The target is a HAMP domain-containing sensor histidine kinase from an unclassified Flavobacterium, possibly just one domain of it.

Target sequence: MARFENQKQDVNTELVYLNAIILDVLTLNSEKIKSKHINIKFEAEKDYYVHSDNFLVITILRNIISNAIKYTESKGEVSILLFKQNGKTSCKISDNGIGIAKEDLENIFNPFFRSNSTEHPEIKGTGLGLSIVKRITDLLDIKFKIESKIDVGTSVILVFNEEEKTL

Starting minibinder: MSEKEEKEMEEAYVREAKRRLGKDFTEEQVERVRKAFKKYKGKKSETVTFPPDDDGDSSITIKASPTFLIFLALILLRRLR

A model of the two together, with the target as the first chain:
């Protein structure tokens, strides 16, 4: 009986240049950024590299940044910061958009969460994609934190694990 | 910063640059990118607006190292007609 507990075939670890990935995600969203007149601040003091899966990291960042742009109102602001804290490369994505209600935040990791509520029409439909982010960050041992408040905005912090870990 | 870590970073940078140069990249283009990485690594970051020809109220403001500025230029070159 064969068992595949870690699905090693689904993860291809290499040195990933995070600055380039974030630029790609911003470029993919450039029409939305322009049409909504959103101000993007991307701050990277240095060049940031992490050992991780390039495709999966793109998927994480695309979901988070697309949400920030989608739920930030016209002429709003989205801030993206790359930095190191306690020796670990980190990324903070913040917006001053509509925010996420606490009740919805508790459900946001449910892959089938789709609010039909009139209270939150702007998150109706396909959801926020944060259940996918949670699954991938767990797979890659990336810390994923989210804080949000209605009418204040949303802040996401990713902390990359740069140490090799055992099987 | 060990020489091994610097070499790993250089190869990652070059790999990402090749993706932006496209399928038909030349060895000359790759060598120019590699030389630029070696020349500008570790230099101070600057704040720039991207793309430079913003014709609206929206803007992307980037605090970028010189090596990262090269990636911004690659994106602009790919947008040529």
């Amino acid at each position: 009986m064969a068992r595949f507990e870690n699905q090693k075939q689904d993860v291809n670890t290499e040195l990933v240049y995070l600055n380039a990935i974030i630029l790609d995600v911003l470029t993919l969203n450039s029409e939305k950024i322009k049409s909504k007149h959103i101000n993007i601040k991307f701050e990277a003091e240095k060049d940031y590299y992490v050992h991780s899966d390039n495709f999966l990291v793109i998927t994480i960042l695309r979901n988070i940044i697309s949400n920030a742009i989608k739920y930030t109102e016209s002429k709003g602001e989205v801030s993206i910061l790359l930095f190191k804290q306690n020796g670990k490369t980190s990324c903070k994505i913040s917006d001053n958009g509509i925010g996420i209600a606490k009740e919805d935040l508790e459900n946001i990791f449910n892959p089938f969460f789709r609010s039909n509520s009139t209270e939150h029409p702007e998150i109706k439909g396909t959801g926020l994609g944060l259940s996918i982010v949670k699954r991938i960050t767990d797979l890659l041992d990336i810390k994923f934190k989210i804080e949000s408040k209605i009418d204040v905005g949303t802040s996401v912090i990713l902390v990359f694990n740069e140490e090799e870990k055992t099987l | 910063m060990s020489e091994k870590e610097e070499k790993e970073m250089e190869e990652a940078y070059v790999r990402e640059a090749k993706r932006r140069l496209g399928k038909d990249f030349t060895e000359e283009q790759v060598e120019r990118v590699r030389k630029a990485f070696k020349k500008y690594k570790g230099k101070k970051s600057e704040t720039v607006t991207f793309p430079p020809d913003d014709d609206g109220d929206s803007s992307i403001t980037i605090k970028a190292s010189p090596t990262f500025l090269i990636f911004l230029a690659l994106i602009l070159l790919r947008r040529l007609r």

Nothing here was measured: all structures and effects on binding are computed predictions.

The first mutant combined I62H and F68Y. In the starting binder, which served as the template, Ile62 on the second strand lay against target Phe42, and Phe68 on the third helix touched target Asn19, Leu23 and Phe42. The pair was predicted to bind far more weakly and was dropped. It could not be placed on the target with confidence. Both mutations put polar groups into a largely hydrophobic patch, which probably made burial costly, but their effects could not be separated.

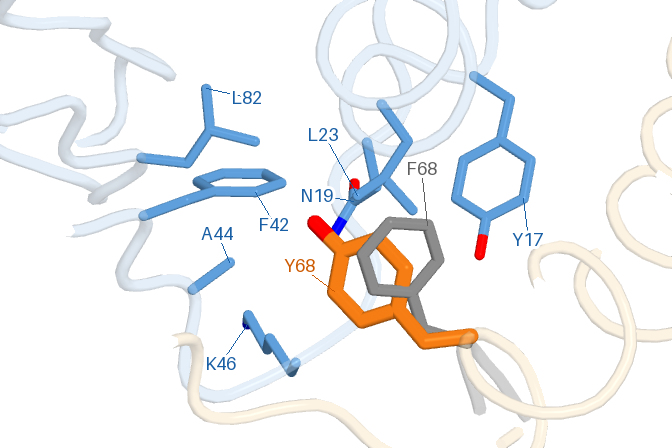
F68Y near target Asn19, Leu23 and Phe42, with the old side chain in gray, the new one in orange and target residues in blue. These views use one predicted model apiece and draw its polar contacts as dashes; only those that persist from model to model count as bonds in the text.

F71V changed a third-helix residue that rested on target Tyr17 and Ala20. The modelled interaction got much weaker, so Phe71 stayed. Again there was no reliable bound structure. Valine is short and a poorer helix former, and likely could not fill the space left by the ring.

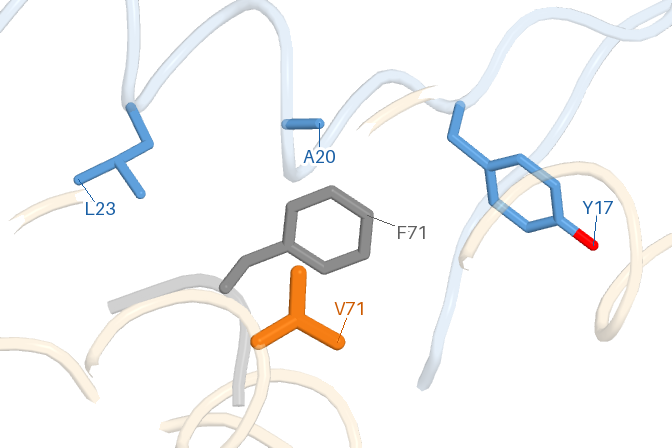
F71V with target Tyr17, Ala20 and Leu23.

M9R altered the first helix, where Met9 leaned on target Tyr49. This mutant was predicted to bind more tightly and became the template. Arg9 touched target Leu15 as well as Tyr49, plausibly because its long aliphatic stem could pack while the charged tip stayed in water. Farther away, binder Ser45 gained a hydrogen bond to target Glu45, binder Asp57 a salt bridge to target Lys75, and the backbone of binder Ser59 a hydrogen bond to target Asn39. Some of the benefit may therefore have come from a small resettling of the whole binder.

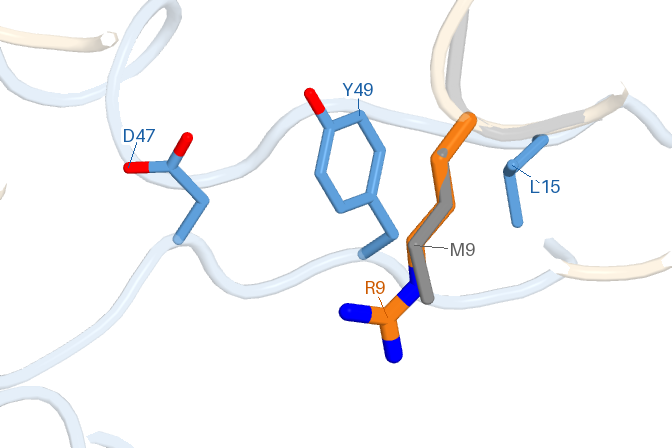
M9R with target Leu15, Asp47 and Tyr49.

S58W and T61Y came together. Ser58, in a loop, touched target His37, while Thr61 on the second strand made backbone hydrogen bonds with target Ile40 and Phe42. Predicted binding hardly moved, and neither mutation was kept. Trp58 added contact with target Lys34, Tyr61 kept the backbone bonds and lay over target Lys41 and Glu43, and binder Ser59 picked up backbone pairing with target Ile38. Covering flexible, charged side chains with aromatic rings may simply have been worth little.

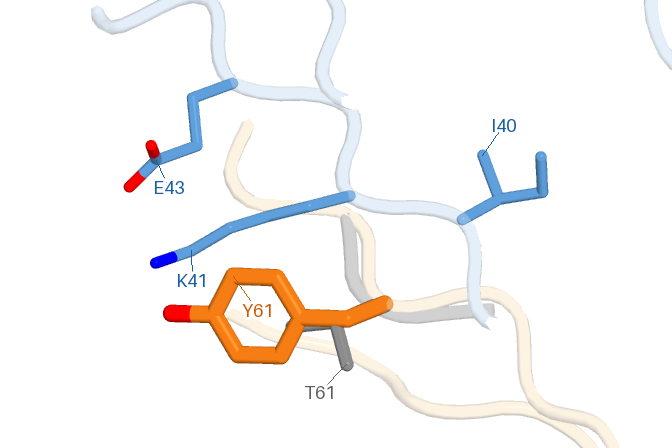
T61Y with target Ile40, Lys41 and Glu43.

S45P and S65Q replaced two loop serines, which hydrogen bonded to target Glu45 and Asp47, respectively. The modelled interaction got stronger, and both were carried into the template. Pro45 still touched target Glu45, though without the hydrogen bond. Gln65 lay along target Glu45 and Lys46 and hydrogen bonded to the backbone of Asp47. Proline may have stiffened its loop, and glutamine may have fitted the target's loop better, but this mutant alone could not apportion the credit.

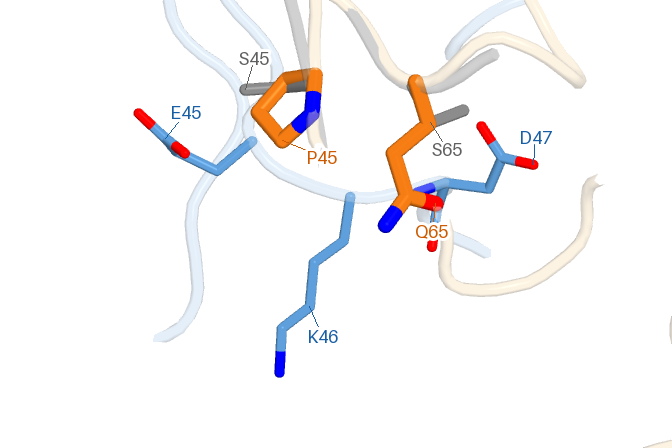
S65Q and S45P with target Glu45, Lys46 and Asp47.

P45S put serine back where Pro45 rested on target Glu45. It made no real difference to the score, and the template retained proline. The hydrogen bond to Glu45 returned, apparently to little effect. With either residue acceptable here, S65Q was the likely source of the preceding gain.

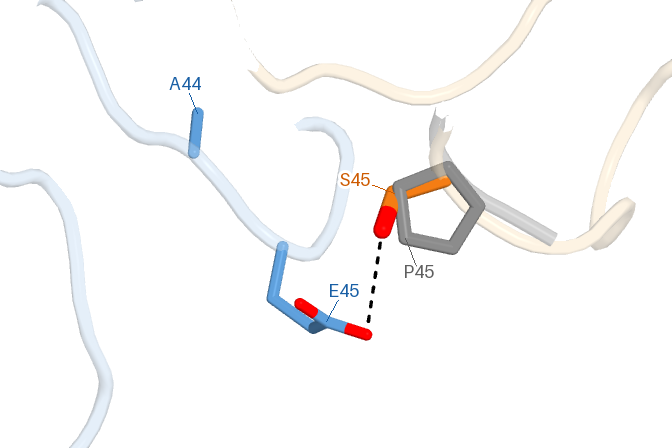
P45S with target Ala44 and Glu45.

Y13V was made in the first helix, where Tyr13 packed against target Tyr17. It was predicted to diminish binding and was set aside. Val13 touched both Tyr17 and Tyr49 of the target, and binder Glu16 also met Tyr17, but binder Gln65 lost its hydrogen bond to the target backbone at Asp47. A small branched side chain probably replaced the broad aromatic surface poorly, even while touching more residues.

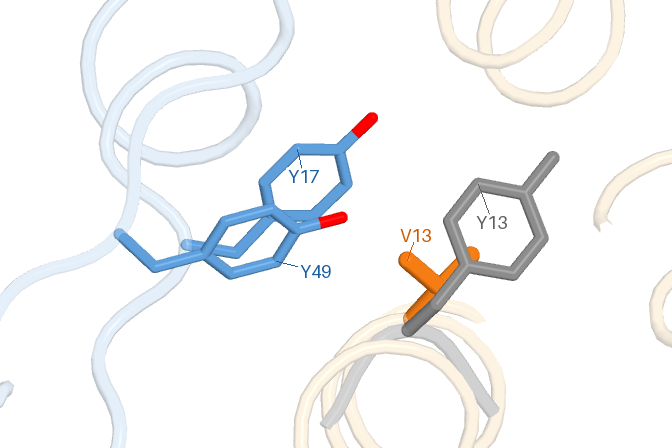
Y13V with target Tyr17 and Tyr49.

E5Q removed a charge early in the first helix, where Glu5 only grazed target Lys165. The modelled interaction was essentially unchanged, so Glu5 remained. Gln5 brushed target Glu164, Lys165 and Thr166, and such glancing contact with the end of the chain presumably counted for little.

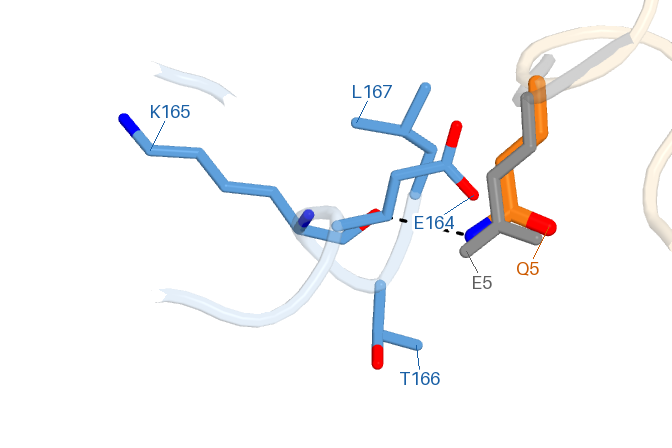
E5Q with target Glu164, Lys165, Thr166 and Leu167.

R20I was paired with S59T. Arg20 on the first helix formed a salt bridge with target Asp24, and Ser59 on the second strand hydrogen bonded to target Asn39 and paired with the backbone of Ile40. The mutant was inferior by the score and was not adopted. Ile20 made no lasting contact with the target, and Thr59 kept only its backbone bonds. Binder Glu16 shifted toward target Tyr17, Ala20 and Asn54, while binder Phe71 lost a contact it had in the template with target Leu23. The missing salt bridge was a plausible cause, though S59T could have contributed.

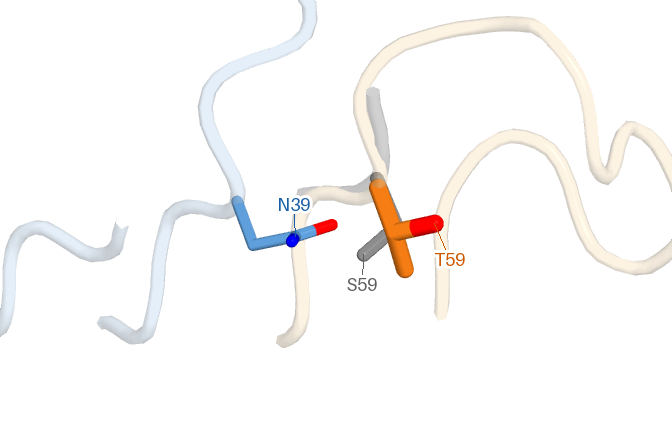
S59T with target Asn39.

I75V trimmed a third-helix side chain that, in the template, just reached target Leu23. Predicted binding stayed about level, and Ile75 was retained. Val75 did pack against Leu23, suggesting that either branched hydrophobic residue could serve at this edge of the patch.

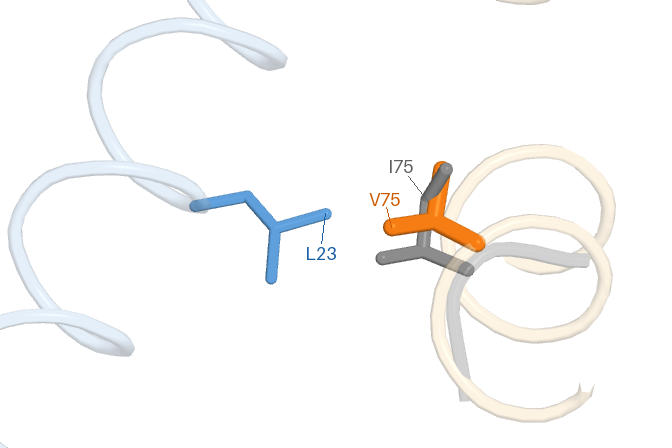
I75V with target Leu23.

R20I was then combined with D57E. Arg20 was the partner of target Asp24, and loop residue Asp57 now only skimmed target His37 and Asn39. This mutant was predicted to bind more weakly, leaving the template as it was. Glu57 formed a salt bridge with target Lys75, but Ile20 again found no steady partner. Binder Glu16 moved toward target Ala20 and Asn54, binder Phe71 let go of target Leu23, and binder Ser59 lost a hydrogen bond to target Asn39. Two similar losses sharing R20I pointed to that mutation, and a salt bridge elsewhere evidently did not compensate.

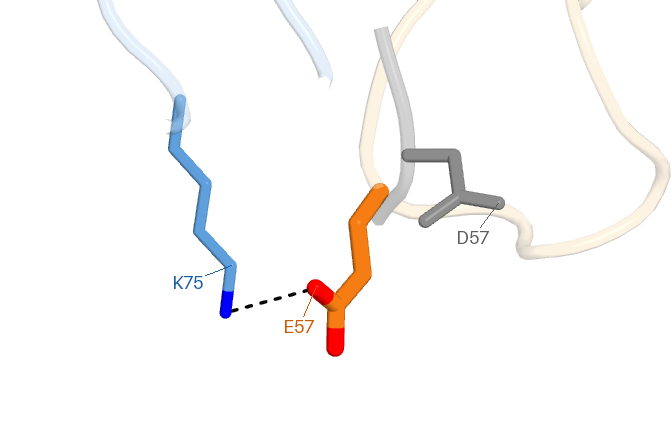
D57E with target Lys75, shown with the old binder laid onto the new pose.

D53E and D57E lengthened two acidic loop residues: Asp53 had no steady target contact, and Asp57 lightly touched target His37 and Asn39. The score was much the same, and neither was taken forward. Both glutamates behaved like the aspartates they replaced, and this time the bridge to target Lys75 did not form. D57E thus looked harmless, which strengthened the case against R20I.

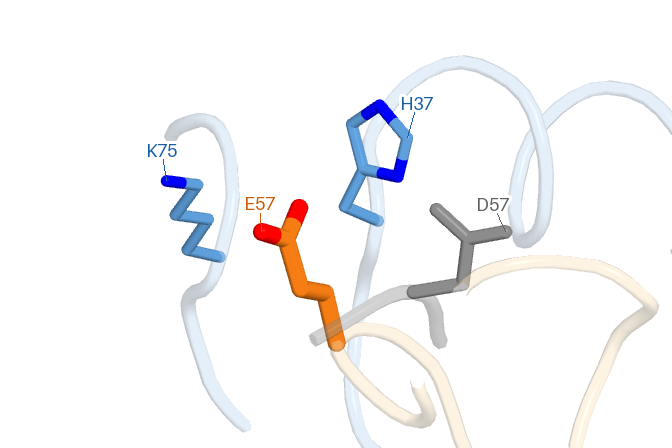
D57E with target His37 and Lys75.

Another mutant joined D53E, at that same free loop position, to S59T, where serine bonded to target Asn39 and Ile40. No clear change in binding was predicted, and the template stood. Glu53 stayed clear of the target, while Thr59 reproduced the serine's hydrogen bonds, as its hydroxyl would allow. S59T was therefore unlikely to explain the earlier loss alongside R20I.

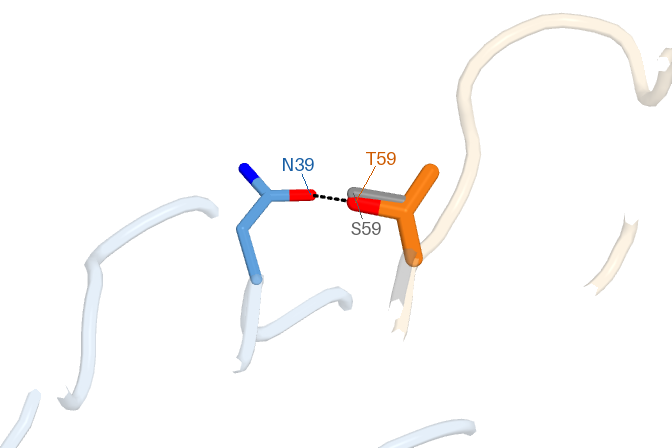
S59T with target Asn39.

R9E and R79L removed two positive charges. Arg9 lay on target Tyr49, close to the like-charged Lys84, and Arg79 on the third helix touched target Thr27. The modelled interaction held roughly steady, so both arginines stayed. Glu9 packed against target Leu15 and Tyr49, while Leu79 made only faint contact with Thr27. Unless the two effects cancelled, position 9 did not need a positive charge. A long side chain with a polar tip may have been enough, although the contacts did not explain why methionine did less well.

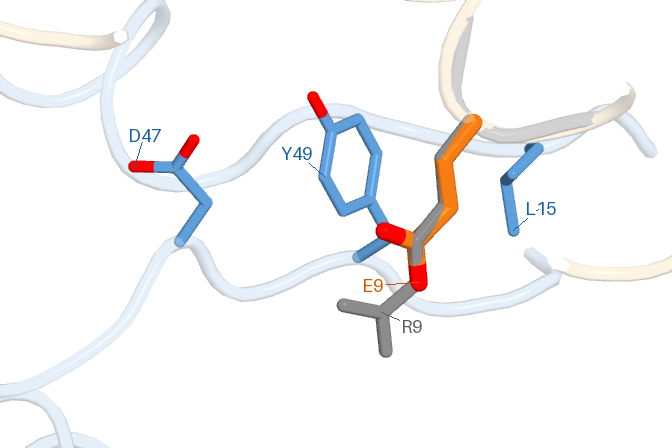
R9E with target Leu15, Asp47 and Tyr49.

Q65I changed the loop glutamine that lay along target Glu45 and Lys46 and hydrogen bonded to the backbone of Asp47. Binding was predicted to weaken, and Gln65 was kept. Ile65 touched target Lys46 and Asp47 but could not make the hydrogen bond. Since serine had also bonded to Asp47, glutamine's advantage probably lay in combining a polar tip with the reach to pack along the loop.

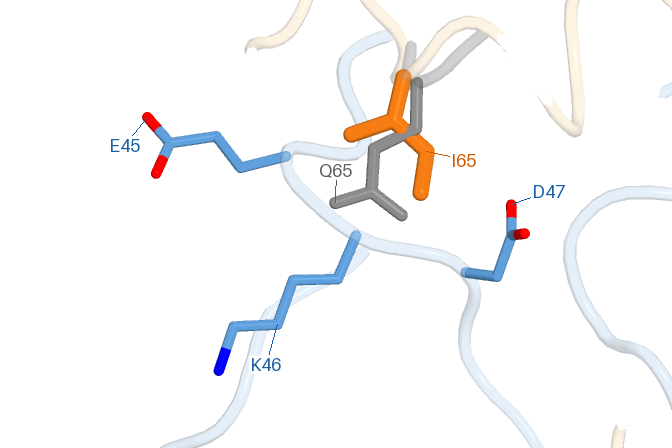
Q65I with target Glu45, Lys46 and Asp47.

R20E reversed the charge on the binder's side of the salt bridge to target Asp24. The modelled interaction got weaker, and the mutation was discarded. Both Glu20 and Glu16 of the binder now sat near the negative Asp24, and binder Phe71 again lost target Leu23. This single mutation supported the reading of the R20I mutants: Arg20 probably supplied a useful attraction and helped keep the neighboring helices seated.

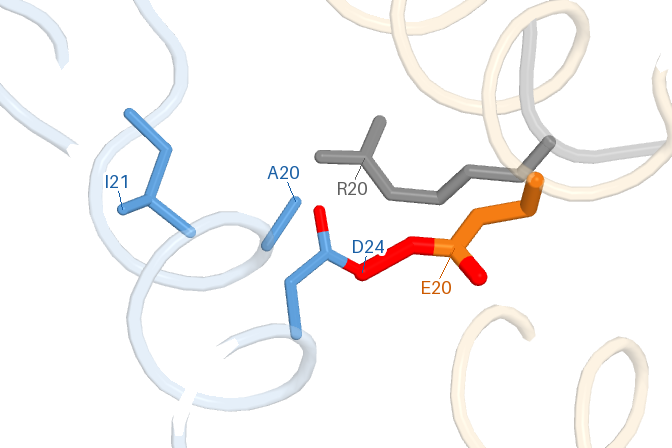
R20E with target Ala20, Ile21 and Asp24.

D53E was also tried alone, in the loop where Asp53 had no lasting target contact. It was neutral by the score and was not kept. Glu53 did not engage the target either, so it was unlikely to have masked an effect of D57E or S59T in the double mutants.

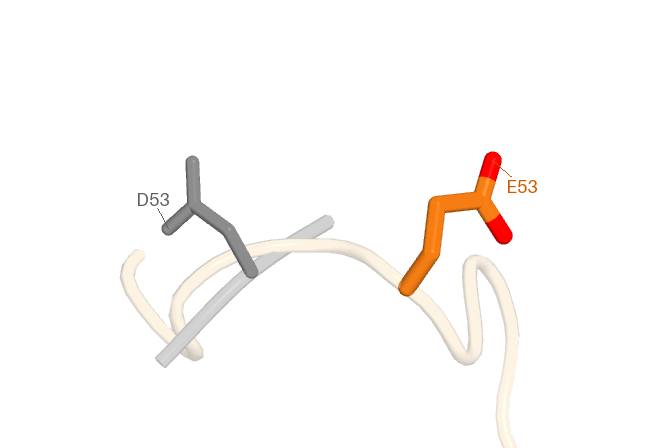
D53E, with the old binder laid onto the new pose and no target residue close enough to draw.

E16I and F71M were made together. Glu16 on the first helix sat near the like-charged target Glu14, and Phe71 covered target Tyr17, Ala20 and Leu23. The combination was predicted to diminish binding sharply and was rejected. Ile16 packed against target Tyr17 and Ala20, and binder Arg20 gained a hydrogen bond to the backbone of Ala20, but Met71 touched only Tyr17. Given the result with F71V, losing the ring was the likelier cause, although E16I was never tested alone.

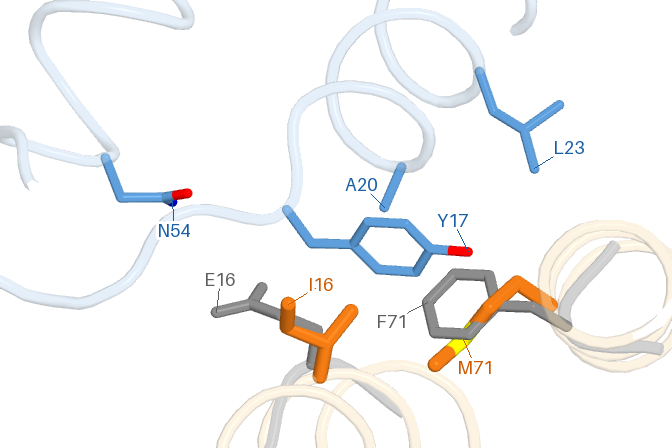
F71M and E16I with target Tyr17, Ala20, Leu23 and Asn54.

The best design overall carried M9R, S45P and S65Q. It was predicted to bind much more tightly than the starting binder, with a confidently modelled interface.

Final sequence: MSEKEEKEREEAYVREAKRRLGKDFTEEQVERVRKAFKKYKGKKPETVTFPPDDDGDSSITIKAQPTFLIFLALILLRRLR

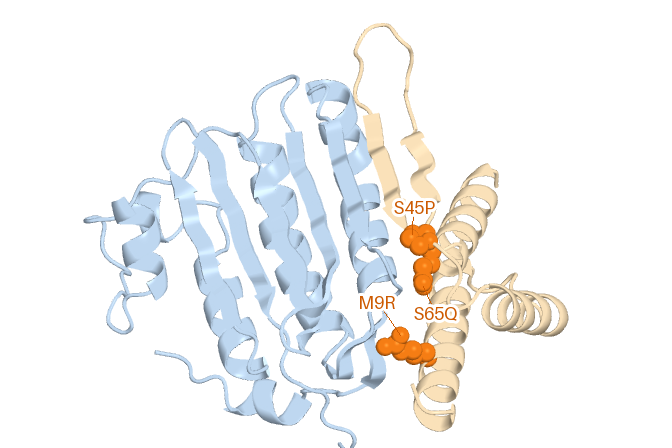
The final complex, with the target in pale blue, the binder in pale orange and the side chains that differ from the start as orange spheres.

For this target, the predictions favor a binder that covers the hydrophobic surface around target Tyr17, Ala20, Leu23 and Phe42. That means aromatic rings at binder positions 13 and 71, with Ile62 and Phe68 left nonpolar, although those two were only changed together. Next to this patch, binder residues 59 to 63 pair through their backbone with the target strand from Ile40 to Ala44, an arrangement present from the start.

Around that core, the predictions favor arginine at binder position 20 facing target Asp24, glutamine at 65 reaching the backbone of target Asp47, and a long, polar-tipped residue at 9 over target Tyr49. Binder positions 5, 45, 53, 57, 58, 59, 61, 75 and 79 tolerated the substitutions tried, with no clear sign of benefit. The changes to avoid are giving up the rings at 13 or 71, adding polar groups at 62 and 68 together, replacing Arg20 with a hydrophobic or acidic residue, and putting a nonpolar side chain at 65.